Designing a minibinder against a cystatin domain of mouse kininogen-1

The binder covered an exposed β-sheet edge and the end of an adjoining helix on a cystatin kininogen-type domain of mouse kininogen-1. All structures and binding changes described here were computed, not measured.

Target sequence: TDSPDLEPVLKHSIEHFNNNTDHSHLFTLRKVKSAHRQVVAGLNFDITYTIVQTNCSKERFPSLHGDCVALPNGDDGECRGNLFMDINNKIANFSQSCTLYSGD

Starting binder: SELERVADRFEAGELPSDDEIRRALAEFRELVGPGLSNEDVARLLGPYFAEERGIHVYIRFLPDDGLMVTFYRRAN

Structure prediction before any mutation:
């Protein structure tokens, strides 16, 4: 099903990854592999997705913008996120587990 | 153990759930000292996984009981 509330959850997840890892470049969403949503006085999410390195370095750019493009041979990763979006669309109980793959 | 289960997930190419990670952290706190701060736990976890299983992992505790875990692996 289409889920308009999925976009802000994924944006939040990518922003947190970029703000809380030591990689030199910003990552963006590549693909949502699965998304499970449960209604419990708000929305619980369990989402598996992939991310990919862009050409935007964190040194020059504090956050993603429209000119950041995925690098064909850039580092990539696979992530699983669990989080709750309350009835006011605030995200809480955020957790994210990722594996980053880097070339030698 | 719960720590081994997380390591096994990683070695199988799987991502642990929030519940699996939190159970492993509870076990780890008992191992290293249940009174340690989140910062100390995070500082000790990486070396523990490196020495025990050769796994490169970084954890960051977030506000509101949030959690981020990043495992590092070479591409094929």
């Amino acid at each position: 099903t289409d889920s308009p509330d999925l976009e802000p959850v994924l944006k939040h997840s990518i922003e947190h990854f970029n703000n809380n890892t030591d990689h030199s470049h910003l990552f963006t969403l590549r693909k949502v592999k699965s998304a499970h949503r449960q209604v419990v006085a708000g929305l619980n999410f369990d989402i598996t997705y992939t991310i990919v390195q862009t050409n935007c370095s964190k040194e020059r750019f504090p956050s993603l913008h429209g000119d950041c493009v995925a690098l064909p041979n850039g580092d990539d990763g696979e992530c699983r996120g669990n989080l709750f979006m309350d009835i006011n669309n605030k995200i809480a109980n955020f957790s994210q587990s990722c594996t980053l793959y880097s070339g030698d | 153990s719960e720590l081994e289960r997380v390591a096994d997930r990683f070695e199988a190419g799987e991502l642990p759930s929030d519940d699996e990670i939190r159970r492993a952290l509870a076990e780890f706190r008992e191992l290293v000292g249940p009174g340690l701060s989140n910062e100390d736990v995070a500082r000790l976890l990486g070396p523990y996984f490196a020495e025990e299983r050769g796994i490169h992992v970084y954890i960051r505790f977030l506000p509101d009981d949030g959690l981020m875990v990043t495992f590092y692996r070479r591409a094929n």

The binder's second strand paired, backbone to backbone, with target F94 through S102. L15 rested against a neighbouring target strand, while M68 reached the target helix. Target residues are labelled as such throughout; all others belong to the binder.

1. R22Q + G66Y + R73M gave far lower predicted affinity than the starting design. R73 had paired with target L100 and S102 and lain against target Y101, whereas the other two positions were peripheral. No reliable binding mode emerged, and no single change could be blamed.

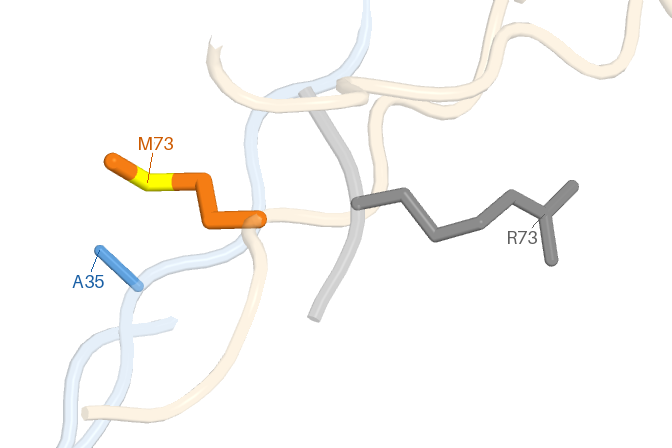
R73M near target A35, with the old binder overlaid on the new pose, the old side chain gray, the new orange and target residues blue. Only one of the repeated predictions is pictured each time, with dashes for its possible hydrogen bonds; the text counts only contacts that most of the models share.

2. F71S left predicted affinity about the same. Phenylalanine had paired with target C98 and L100 and touched target T99. In a different pose, serine paired with target Q96 and C98 and hydrogen-bonded to target S97, suggesting that the strand had slipped in register.

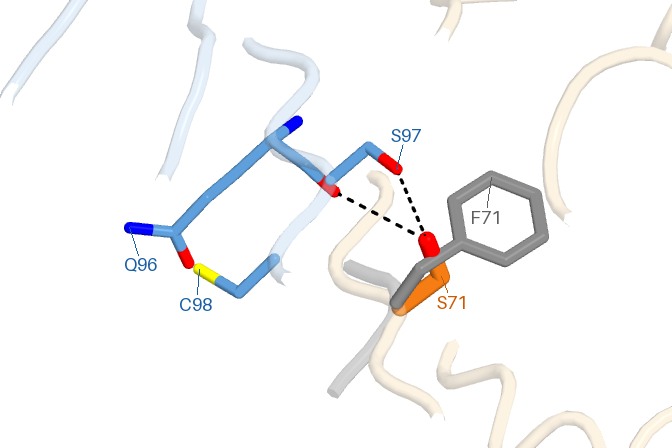
F71S with target Q96, S97 and C98, the old binder overlaid on the new pose.

3. A75S was neutral by the score. Serine kept the pairing with target S102 and added a hydrogen bond to its backbone, perhaps merely replacing one to water.

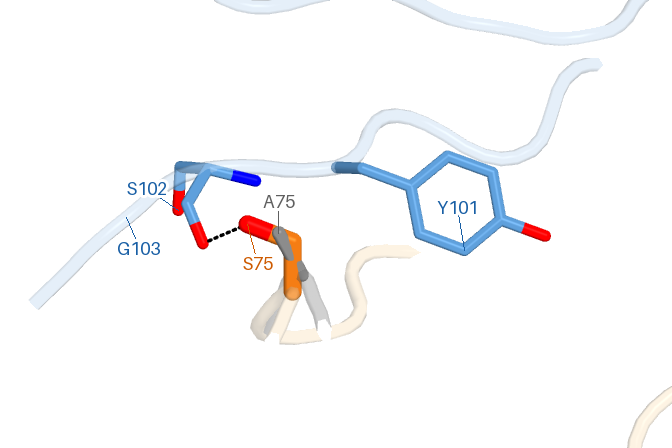
A75S beside target Y101, S102 and G103.

4. L67D was expected to hurt greatly. Leucine had paired with target F94 and Q96, but the variant could not be placed reliably. Aspartate, charged and a poor strand former, plausibly disrupted that pairing.

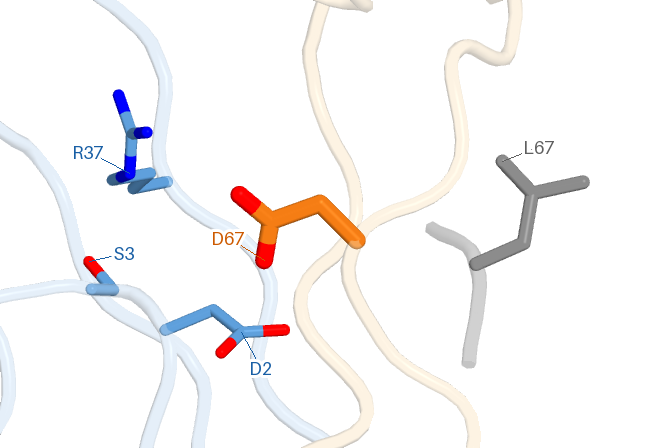
L67D with target D2, S3 and R37, the old binder overlaid on the new pose.

5. G13K had no appreciable predicted effect. Neither glycine nor lysine made lasting contact with the target from this loop.

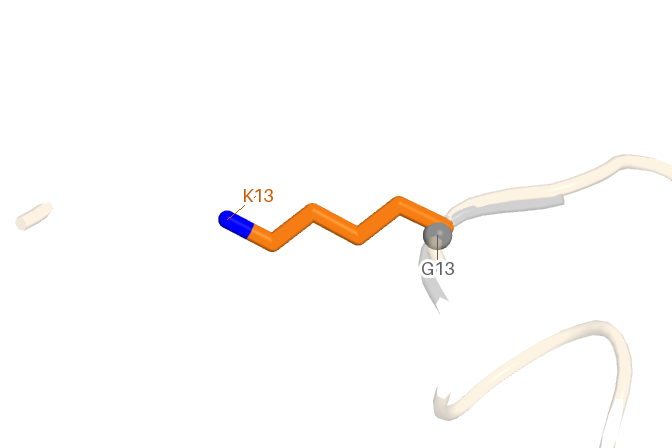
G13K, with no target residue nearby.

6. With L67F, predicted affinity was essentially unchanged. The backbone bonds to target F94 and Q96 persisted. Phenylalanine gained packing against target S95 while D18 lost it, possibly an even exchange.

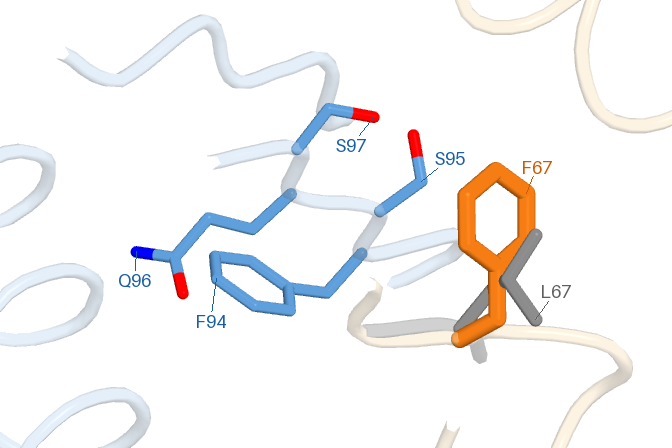
L67F alongside target F94 through S97.

7. The predicted effect of P16V was negative. The loop proline had only grazed target R80 and S97, and valine formed a backbone hydrogen bond to the latter. However, L15 lost its packing on target C79 and C98, and D18 on target N82, so the rigid proline may have positioned its neighbours.

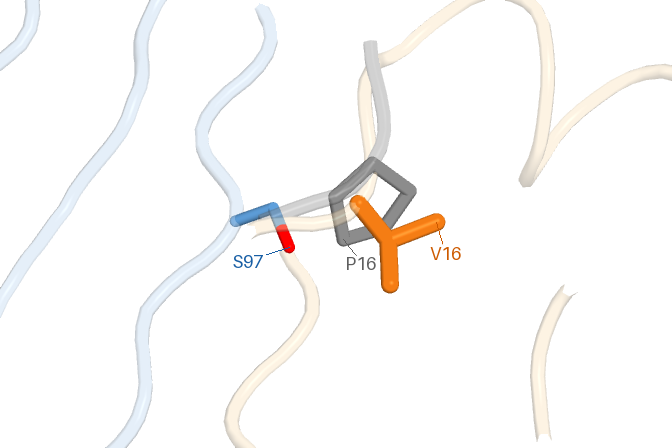
P16V next to target S97.

8. F10Y was probably inferior by the score. Both rings, in the first helix, only brushed target T99, and the contacts offered no clear explanation.

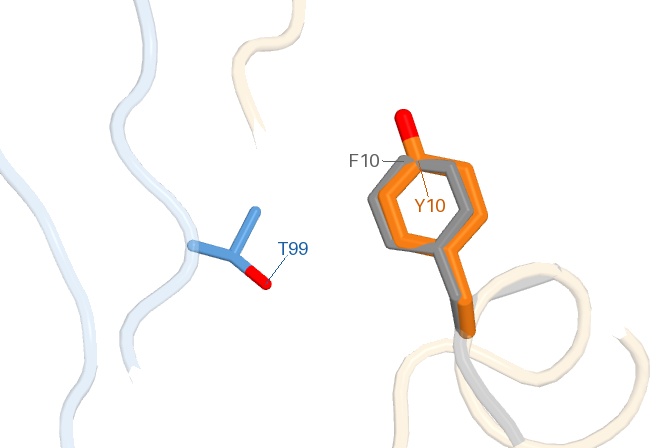
F10Y near target T99.

9. For F10A + M68D + R73F, predicted affinity was far lower. M68 had nestled among target H16, N20, F94 and Q96, and the new complex had no dependable arrangement. A charge there may have been costly, but its effect was inseparable from losing the F10 ring or replacing R73 beside target Y101.

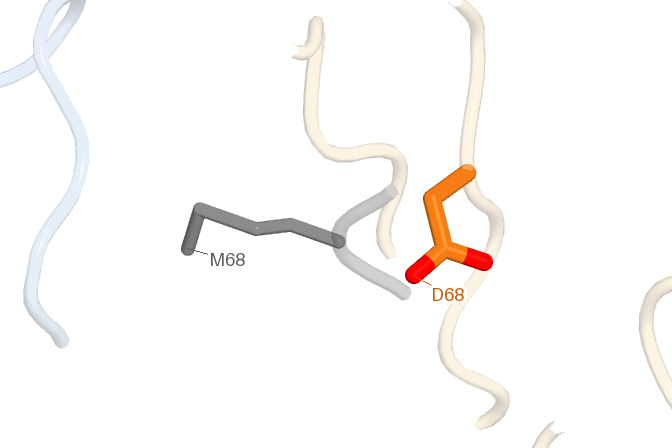
M68D, the old binder overlaid on the new pose, with no target residue nearby.

10. M68E was expected to hurt. Methionine's packing between the target helix and strand gave way to an uncertain pose. This isolated change suggested that the site disfavoured a carboxylate, which is costly to remove from water. The starting design remained the running best.

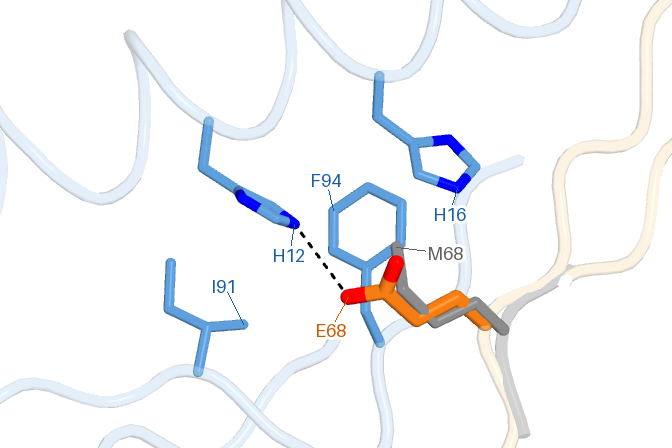
M68E with target H12, H16, I91 and F94, the old binder overlaid on the new pose.

11. Y58L + L67F + A75R had higher predicted affinity and became the running best. R75 retained alanine's pairing with target S102, adding a salt bridge to target D76 and a hydrogen bond to the backbone of target G74. F67 again took over from D18 against target S95, while position 58, in the first strand, lost its faint contact with target N20. L67F alone had been neutral, and the gain could not be assigned to one change.

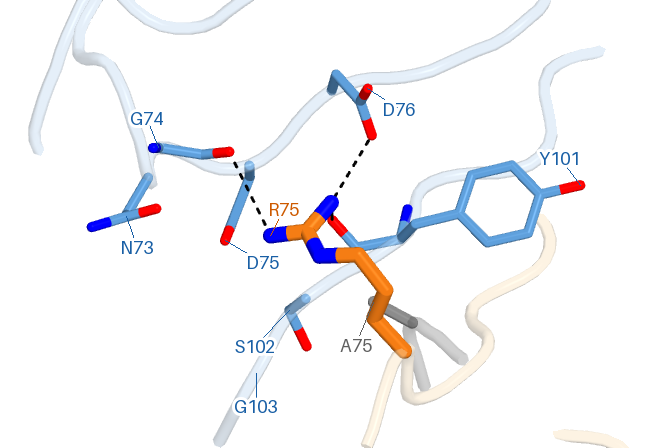
A75R among target G74, D76, Y101 and S102.

12. D18N scored level with the new running best and was not kept. Aspartate, in the second helix, had rested on target N82. Asparagine hydrogen-bonded to target R80, N82, S95 and S97, but L15 lost contact with target E78 and F71 with target T99, which may have cancelled any benefit.

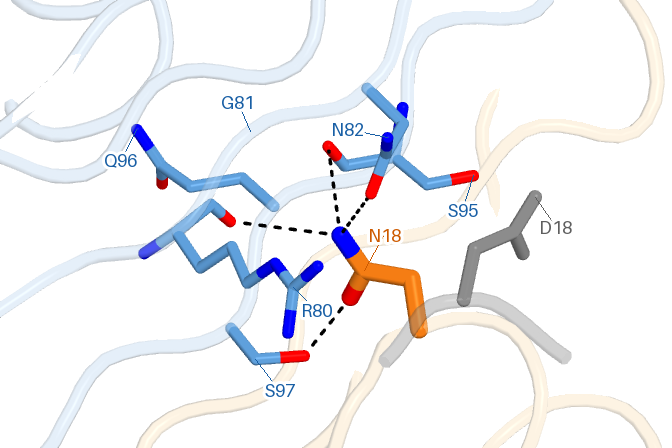
D18N facing target R80, N82, S95 and S97.

13. M68V was expected to help and was carried forward. Valine kept methionine's contacts with target H16, N20 and Q96 and gave up target F17 and F94, while L62 gained target H16. A compact, β-branched side chain favours strands, which may have mattered more than reach.

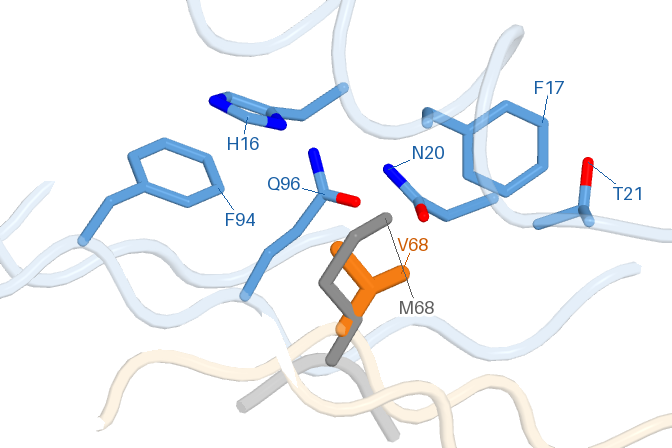
M68V amid target H16, F17, N20, F94 and Q96.

14. R75A made little difference to predicted affinity, and arginine stayed. Alanine lost the salt bridge to target D76 but still touched target Y101 and paired with target S102. The bridge therefore seemed dispensable in this background.

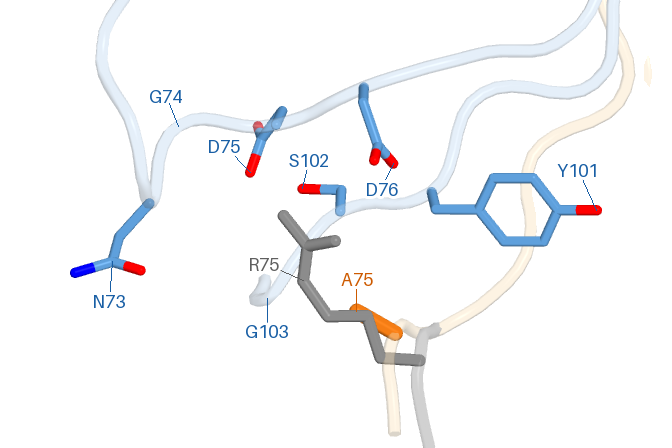
R75A near target D76, Y101 and S102.

15. G66M had a strongly negative predicted effect. Glycine, early in the second strand, had scarcely reached target F94. Methionine lay against target N93 and F94, but L62 and V68 lost target H16, and T70 lost target T21. The added bulk, or the loss of glycine's backbone freedom, may have drawn the binder away from the target helix.

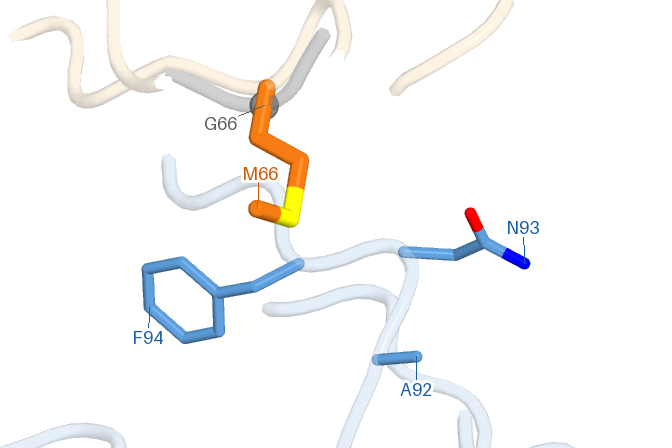
G66M beside target A92, N93 and F94.

16. D65N was slightly superior by the score and joined the running best. It removed a charge from a loop, but neither residue steadily touched the target, so the contacts left the gain unexplained.

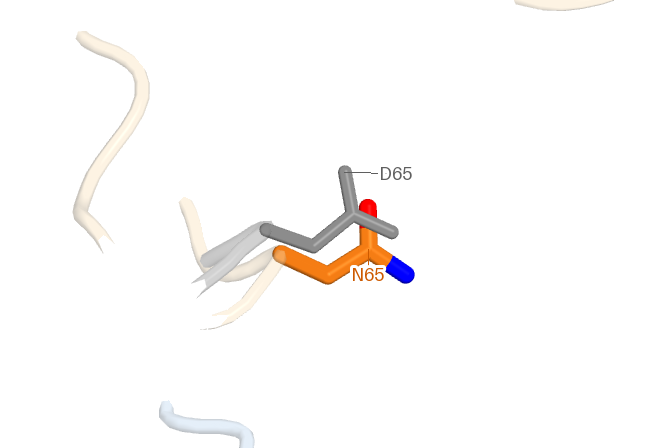
D65N, with no target residue nearby.

17. R22T + F67L + R73F was far inferior by the score. R22 had skimmed target N93 and S95, while F67 and R73 had held opposite ends of the paired strand; afterwards no pose was trustworthy. All three candidates that replaced R73 fared very badly, which implicated it without isolating it.

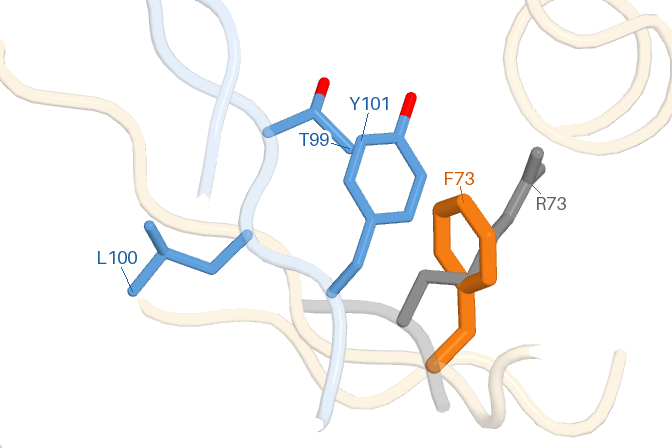
R73F with target T99, L100 and Y101.

18. V68T was expected neither to help nor to hurt, and valine was retained. The similarly shaped threonine kept the contacts with target H16, N20 and Q96, although D64 lost a hydrogen bond to target N93. The site apparently tolerated an uncharged hydroxyl.

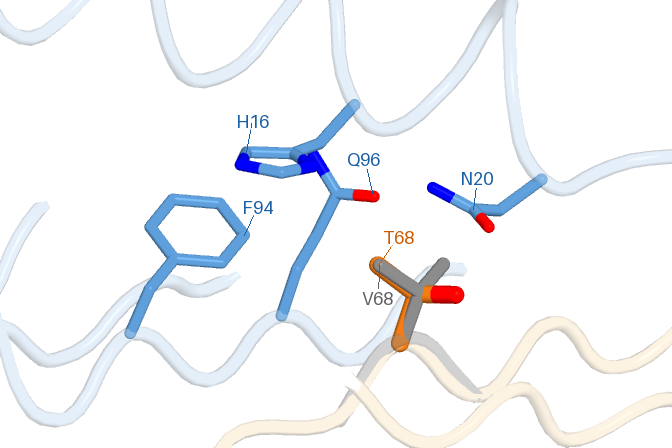
V68T among target H16, N20, F94 and Q96.

The best design overall was candidate 16, carrying Y58L + D65N + L67F + M68V + A75R. Its predicted affinity was far higher than that of the starting design, and its interface was modelled with moderate confidence.

Final binder: SELERVADRFEAGELPSDDEIRRALAEFRELVGPGLSNEDVARLLGPYFAEERGIHVLIRFLPDNGFVVTFYRRRN

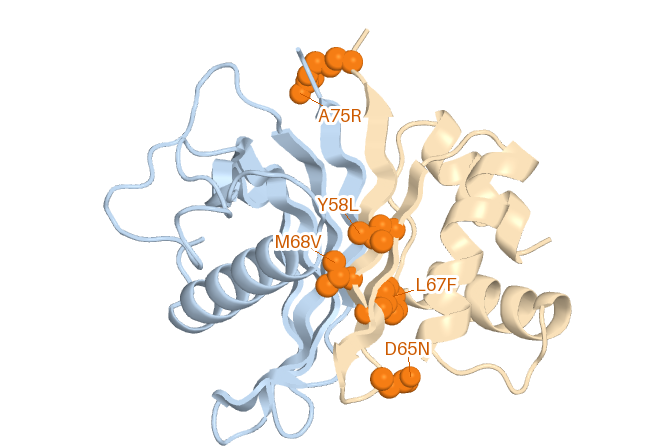
The final complex, with the target pale blue, the binder pale orange and side chains that differ from the start as orange spheres.

The predictions favoured a binder that extended the target's sheet through the backbones of positions 67, 69, 71, 73 and 75, flanked by hydrophobic L15 against target E78 to R80 and L62 against target H16 and F94. Position 67 suited a hydrophobic residue, either leucine or phenylalanine. Position 68 did best with a small, uncharged, β-branched side chain, valine or threonine, facing target H16, N20 and Q96. Position 75 accepted alanine, serine or arginine, whereas serine in place of F71 altered the pose.

The predictions also favoured keeping P16, G66 and, less certainly, F10 and R73. They disfavoured acidic residues at 67 and 68 and bulk at 66, and they gave little reward for extra hydrogen bonds, particularly when existing packing was lost.